Swapping residues in a nanobody against ProX

The target was the prolyl-tRNA editing protein ProX from Bacillota, with this sequence: MLSKQDIYDLLDKHGIIYAPYAHSAVYTMEEMDALPIPHKELVVKNLFLRDDRKKVYYLVTLPGHKTVSFKMLANRIPSRPLSFASEEKLQELLMLQKGHVTPFGLLNDARQTVVMVFDKSLQGQRVGIHPLENNATVFLALDDLITLLEEHGNPVILCNLDVPLL

The starting nanobody, numbered sequentially along its chain, was: QWQLVESGGGLVQAGGSLRLSCTASGFTVSTALTGWYRQTAGNEREWVAFINRFGRTRYADSVKGRFTISRDNAKNTVYLQMNSLKPEDTAVYYCAAFLYSVGDFSWGQGTPVTVSS

Computed backbone of the complex, before any changes:
Amino acid sequence: MLSKQDIYDLLDKHGIIYAPYAHSAVYTMEEMDALPIPHKELVVKNLFLRDDRKKVYYLVTLPGHKTVSFKMLANRIPSRPLSFASEEKLQELLMLQKGHVTPFGLLNDARQTVVMVFDKSLQGQRVGIHPLENNATVFLALDDLITLLEEHGNPVILCNLDVPLL
Amino acid sequence: QWQLVESGGGLVQAGGSLRLSCTASGFTVSTALTGWYRQTAGNEREWVAFINRFGRTRYADSVKGRFTISRDNAKNTVYLQMNSLKPEDTAVYYCAAFLYSVGDFSWGQGTPVTVSS
């Protein structure tokens, strides 16, 4: 099982530029917004979803302020109808607790079966994510994160998650 | 203009094998996440197998151990070897490639596979 330090060591090994910030544990975006760290607008939120047959699991990463329609997401991936995966499955596949969901959790996916989905608006951007532990936030280029996850073996796609406005 | 052209579908008896081919034009398969989806009547497309830019392969649980995805970079072609076919594998099979340069999928037109009991 990987630790926060294992994430930093992995990023260093690959020559990836990142900015780590240690902080108190956070469980909500509201708690995250209250932290005295820079670049909070780059912090993303992460959803662990499954299809209606409980056969395919998805980690969906999007800007913290954005809402998502599971119906629209299923159409655009494409996938079967989606809902939240159980906390038990989150622990089984990614070794994560609720509130700790992060793309780095895919490195614990020994079978590399979880599909990584990034909101297309994140393309070319830096993102702030937890290094497996919710007492730190790491900022790095999305392209570097994608490469790392692909090298591990998980499928990675981008998807337009915009919900139409009135 | 990106194109994916599938071939190799058809009718086969349960327990039999088929090999699907997908040839790309307009892009290089080794630079994309490439794979296969399938669709049964009245349902959404579902993922079957992927091969990524690093040559890593992944399979849906329902086909693991029976299907093999591979890539021939010289022919710009991705294959799906389907062994031990079951009636439940009956579907239209679509080749798909996720093109990171545009952040979107390119799709083939589909090749039907029917597995009779």
């Amino acid at each position: 099982m990987l630790s926060k330090q294992d994430i930093y060591d992995l990023l260093d090994k690959h020559g990836i530029i990142y900015a780590p910030y240690a902080h108190s544990a956070v469980y909500t975006m509201e708690e995250m917004d209250a932290l005295p760290i820079p670049h909070k607008e780059l912090v993303v939120k992460n959803l662990f979803l499954r299809d209606d047959r409980k056969k395919v699991y998805y980690l969906v990463t999007l800007p913290g302020h954005k809402t998502v329609s599971f119906k629209m997401l299923a159409n655009r991936i494409p996938s079967r109808p989606l809902s939240f995966a159980s906390e038990e499955k989150l622990q089984e596949l990614l070794m994560l607790q609720k509130g700790h969901v992060t793309p780095f959790g895919l490195l614990n996916d020994a079978r590399q079966t979880v599909v990584m989905v990034f909101d297309k608006s994140l393309q070319g951007q830096r993102v702030g994510i937890h290094p497996l532990e919710n007492n730190a936030t790491v900022f790095l280029a999305l392209d570097d994160l994608i490469t790392l996850l692909e090298e591990h073996g998980n499928p990675v796609i981008l998807c337009n998650l915009d919900v139409p406005l009135l | 203009q990106w194109q994916l052209v599938e071939s190799g579908g058809g009718l086969v008896q349960a327990g039999g094998s088929l090999r699907l081919s997908c040839t790309a034009s307009g892009f290089t398969v080794s630079t994309a996440l490439t794979g296969w989806y399938r669709q049964t009547a009245g349902n959404e497309r579902e993922w079957v197998a992927f091969i990524n830019r690093f040559g890593r392969t992944r399979y849906a649980d329902s086909v693991k151990g029976r299907f093999t995805i591979s890539r021939d970079n010289a022919k710009n072609t991705v294959y799906l070897q389907m062994n031990s076919l079951k009636p439940e594998d009956t579907a239209v099979y679509y080749c798909a490639a996720f093109l990171y340069s545009v952040g979107d999928f390119s799709w083939g037109q589909g090749t039907p596979v029917t597995v009779s009991s």

The structures and binding effects described here may be plausible, but all were computed and none measured.

The first candidate, R56G in the nanobody's CDR2 loop, was predicted to be very harmful. The arginine had hydrogen bonded to the backbone of target E151 and rested against target G153. Glycine has no side chain to do either job, which may explain why the complex could no longer be modelled with confidence. The starting design remained the baseline.

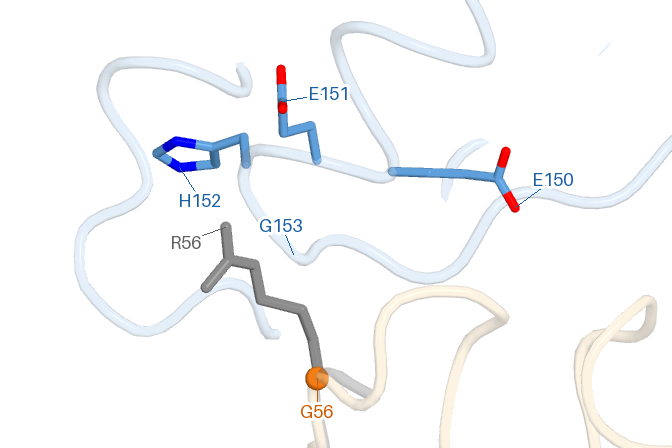
R56G overlaid on the baseline's pose, with the old side chain in gray, the new residue in orange and target E150, E151, H152 and G153 in blue. These views use one predicted model apiece and draw its polar contacts as dashes; the text goes by what most predictions agree on, which may be fewer bonds.

F98R, in CDR3, was also predicted to do great harm. The phenylalanine had lain against I157 and L158, hydrophobic residues in a target strand. No reliable pose emerged with arginine, whose long, charged side chain was probably a poor match for that surface.

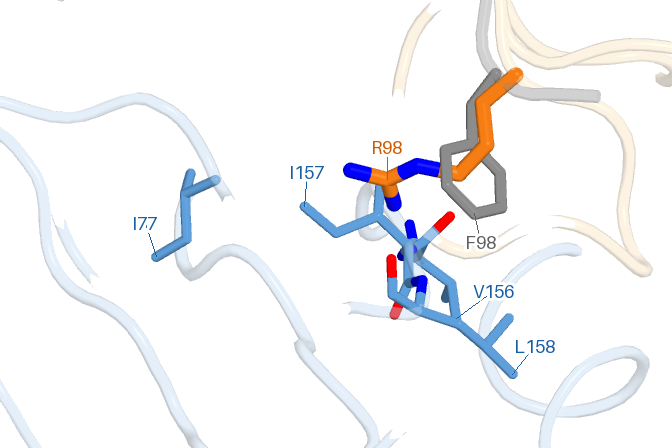
F98R overlaid on the baseline's pose, near target I77, V156, I157 and L158.

In CDR2, R53Y came out as strongly harmful in the prediction. The nanobody's R53 had formed a salt bridge with E150 on a target helix. Neutral tyrosine cannot replace that charge pairing, a likely cause of the setback, although the candidate's placement was too uncertain to inspect.

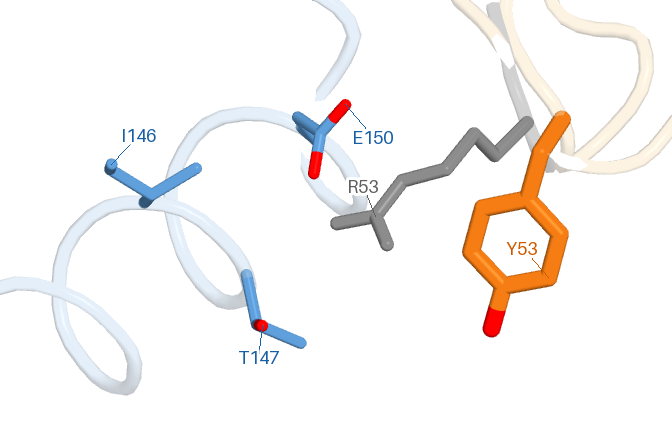
R53Y overlaid on the baseline's pose, beside target I146, T147 and E150.

The CDR3 swap F98L was predicted to be harmful. Leucine kept the hydrophobic character of the ring that had touched target I157 and L158, but gave no trustworthy pose. Being greasy was apparently not enough at this position.

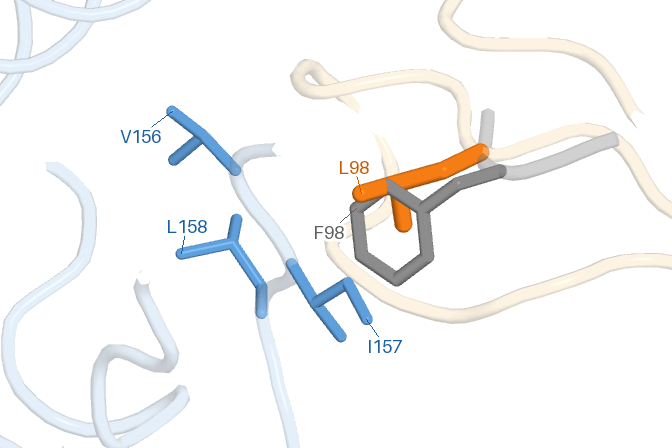
F98L with target V156, I157 and L158.

For F50M, in CDR2, the predicted harm was large. F50 had sat against target P155, and aromatic rings often make good partners for proline. Flexible methionine may have lacked the necessary flat face, though there was no dependable model to confirm it.

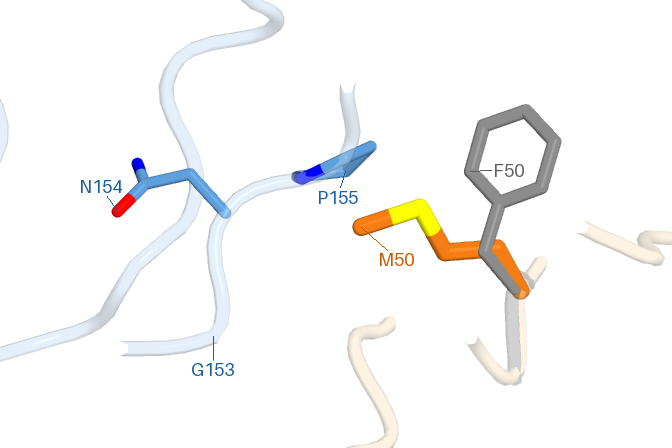
F50M overlaid on the baseline's pose, by target G153, N154 and P155.

G103P, in CDR3, was predicted to be severely harmful. The glycine's backbone had hydrogen bonded to target K120. Proline restricts the backbone and lacks an amide hydrogen, so it may have distorted the loop, but how this candidate would sit remained unclear.

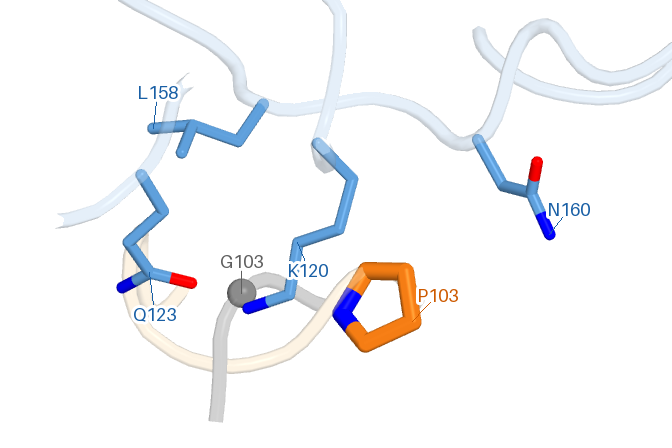
G103P with target K120, Q123, L158 and N160.

The prediction for N52L, in CDR2, was likewise very harmful. Asparagine had made a hydrogen bond to the backbone of target E150. Leucine is similar in size but its side chain cannot form that bond, which could be why no convincing pose appeared.

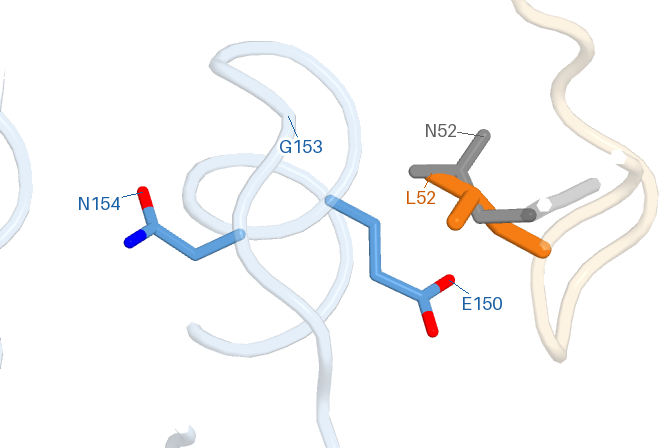
N52L beside target E150, G153 and N154.

F98N, in CDR3, was predicted to be very helpful. Where phenylalanine had simply leaned on target I157 and L158, asparagine kept the I157 contact and hydrogen bonded to the backbone of L158. An exposed strand backbone offers polar partners even when its side chains are hydrophobic, and a compact amide seemed to suit this one better than phenylalanine, leucine or arginine had.

The surrounding loop adjusted too. Nanobody Y100 gained contact with target I146 and V156, and the backbone of nanobody S101 bonded to target Q123, while G103 lost its bond to target K120. This candidate became the baseline, and F98N was carried forward.

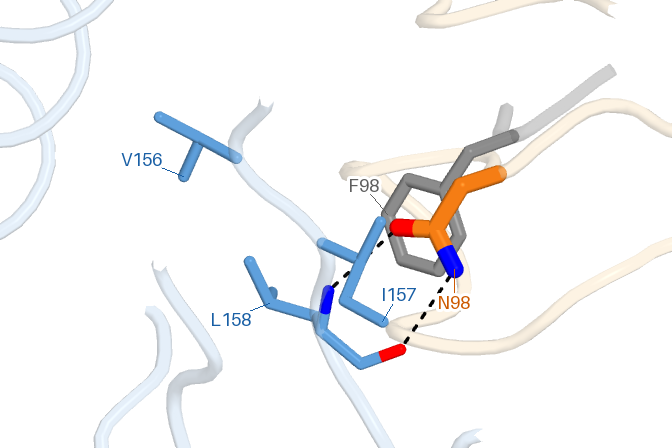
F98N against target V156, I157 and L158.

On that baseline, the CDR1 swap L33N was predicted to be highly harmful. Leucine had touched target P155, whereas asparagine hydrogen bonded to target E150 and the backbone of V156. Nanobody F105 picked up target I77, but Y100 lost its own bond to the V156 backbone and S101 lost its bond to target Q123. The new amide may have competed with Y100 while giving up useful nonpolar contact.

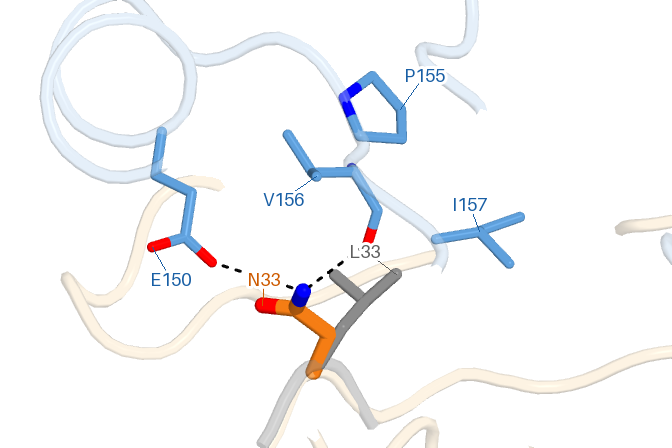
L33N among target E150, P155, V156 and I157.

F54L, in CDR2, was predicted to be harmless, leaving things about level. Phenylalanine had covered T147, E150 and E151 on the target helix, and leucine still reached the glutamates, so the ring appeared dispensable. Elsewhere, nanobody G103 gained a backbone bond with target N160 and F105 met target I77, while Y100 lost its bond to target Q123 and its packing against I146 and E150. The baseline kept F54.

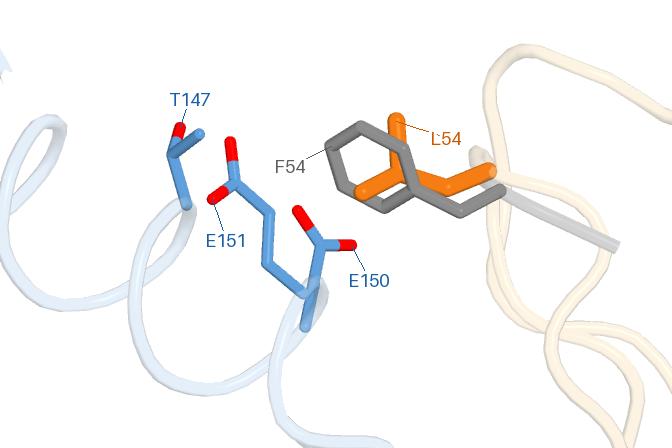
F54L next to target T147, E150 and E151.

R53Y was tried again, now alongside F98N, and was again predicted to be very harmful. In this baseline the arginine hydrogen bonded to target T147 and lay along E150, forming the salt bridge. Tyrosine only grazed E150. Nanobody Y37 gained a bond to the backbone of target I77, but Y100 no longer packed against target V156, and S101 let go of target Q123. Both attempts suggested that the positive charge mattered here.

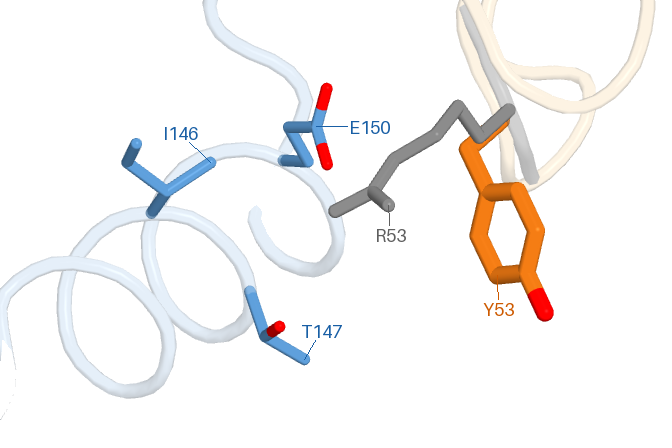
R53Y with target I146, T147 and E150.

Back in CDR3, N98H proved harmful in the prediction. Histidine preserved asparagine's contact with target I157 and its bond to the L158 backbone, and also pressed against L158, so the local contacts did not explain the result. The bulkier ring may have nudged the loop, since nanobody S101 lost its bond to target Q123 and F105 lost touch with target P78. N98 stayed.

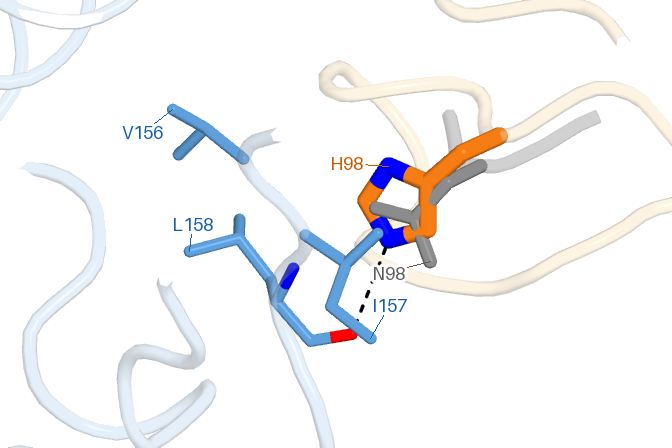
N98H beside target V156, I157 and L158.

The CDR2 swap R58M was predicted to be helpful. Arginine had hydrogen bonded to the backbones of target R111 and Q112 and to the Q112 side chain, while touching Q112 and P155. Methionine gave up those bonds and settled against target Q112, T113, V115 and P155. A flexible, nonpolar chain plausibly suited the valine and proline, and surface hydrogen bonds can be worth little because water competes for them.

Nanobody F50 also reached target I157, N52 bonded to the backbone of target N154, and D104 paired backbones with target L158. The backbone bonds from S101 to target Q123 and from V102 to target K120 disappeared. R58M joined F98N in the baseline.

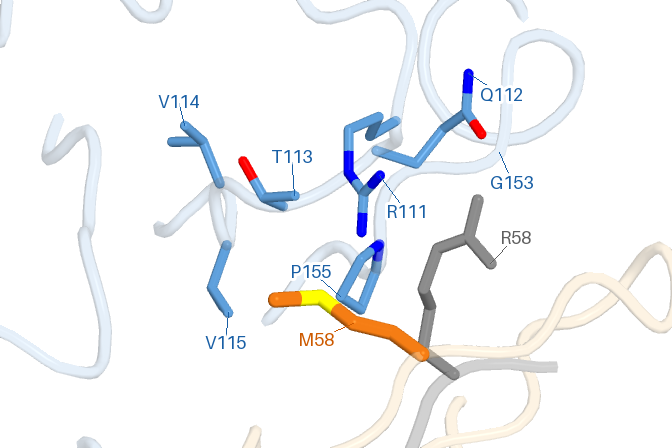
R58M with target R111, Q112, T113, V115 and P155.

With V102T, in CDR3, the predicted effect was neutral. Valine had bonded to target N160 through its backbone, while the similarly shaped threonine merely brushed target K120 and N160. Nanobody G103 gained a backbone bond with N160, perhaps offsetting the loss of D104's bonds to the target backbone at L158 and N160 and of Y100's contact with target I146. The swap was not kept.

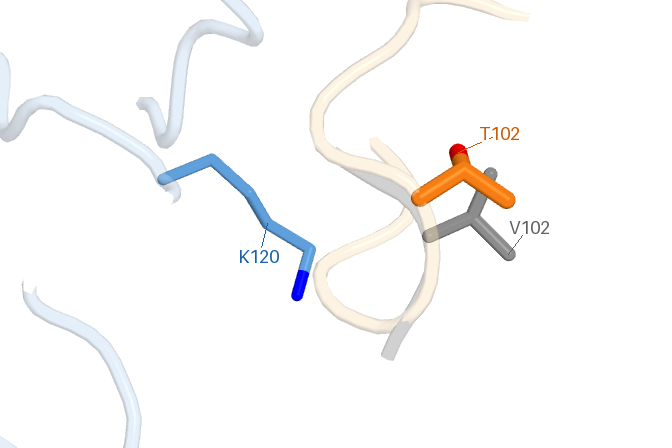
V102T near target K120.

Y100D, also in CDR3, was predicted to be harmful. Tyrosine had spanned the target's helix and strand, touching I146, E150, V156 and L158 and hydrogen bonding to E150 and the V156 backbone. Aspartate managed only contact with L158 and a bond from its backbone to target Q123. It was probably too short to fill the space, and its charge may have been unwelcome near E150. The baseline retained tyrosine.

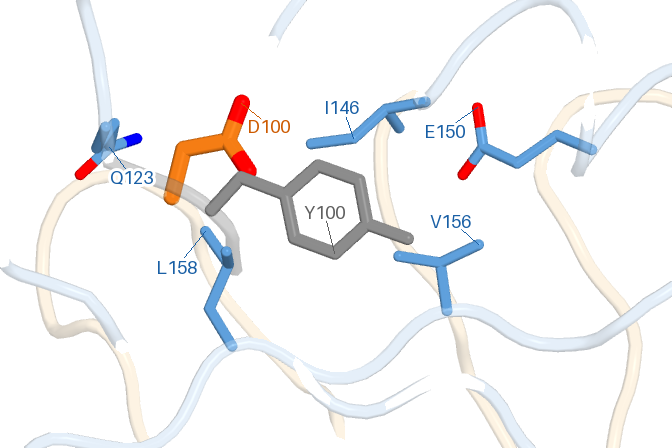
Y100D among target Q123, I146, E150, V156 and L158.

Further along CDR3, D104L was predicted to be harmless, with no real gain. Aspartate had made a salt bridge with target R76, a backbone pairing with L158 and hydrogen bonds to N160. Leucine just rested against N160. Nanobody G103 gained a backbone bond with that residue, and Y100 lost contact with target I146. The lost polar contacts did not account for such a level result, and may have contributed little. D104 remained.

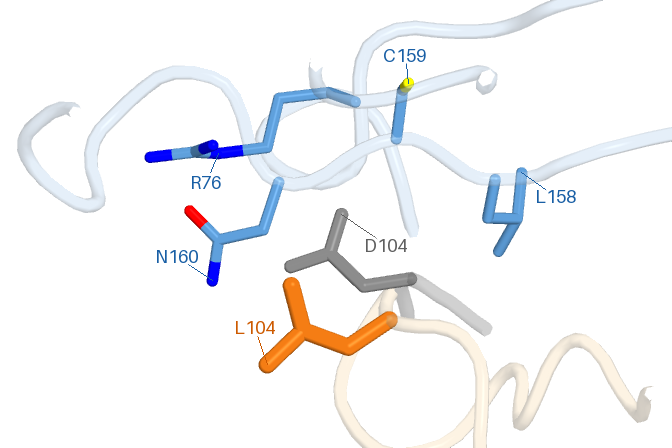
D104L with target R76, L158, C159 and N160.

The best design overall was F98N+R58M, which had a confidently modelled interface and was predicted to be far better than the start. Its sequence was: QWQLVESGGGLVQAGGSLRLSCTASGFTVSTALTGWYRQTAGNEREWVAFINRFGRTMYADSVKGRFTISRDNAKNTVYLQMNSLKPEDTAVYYCAANLYSVGDFSWGQGTPVTVSS

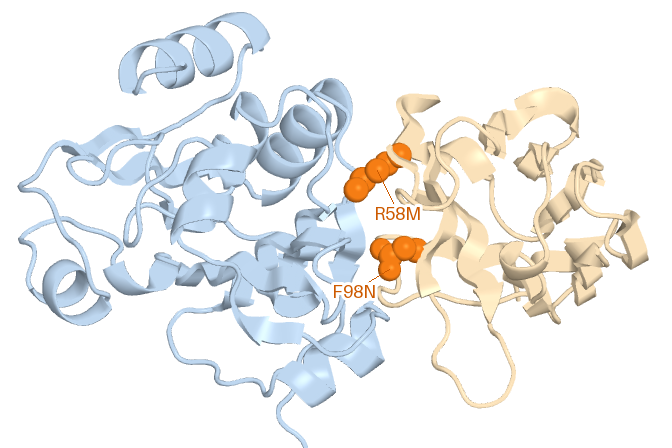
The final complex, with the target in pale blue, the nanobody in pale orange and the side chains of N98 and M58 as orange spheres.

Against ProX, the predictions favored a nanobody that gripped the target stretch from P155 to L158 together with the helix around E150. At nanobody position 98 they preferred a compact, neutral amide bonding to the strand's backbone, and at 100 a tyrosine reaching from strand to helix. Around target P155 they favored nonpolar side chains: leucine at 33, an aromatic ring at 50 and methionine at 58. Along the helix they favored a positive charge at nanobody position 53 to pair with E150, and side chains at 52 and 56 that could hydrogen bond to the target backbone.

Nanobody positions 54, 102 and 104 each tolerated the one swap tried, without predicted benefit. The changes to avoid, by these predictions, were removing the polar side chains facing the helix, replacing the rings at 50 and 100, making 33 polar, putting proline at 103, and using a bulkier, charged or purely hydrophobic residue in place of asparagine at 98.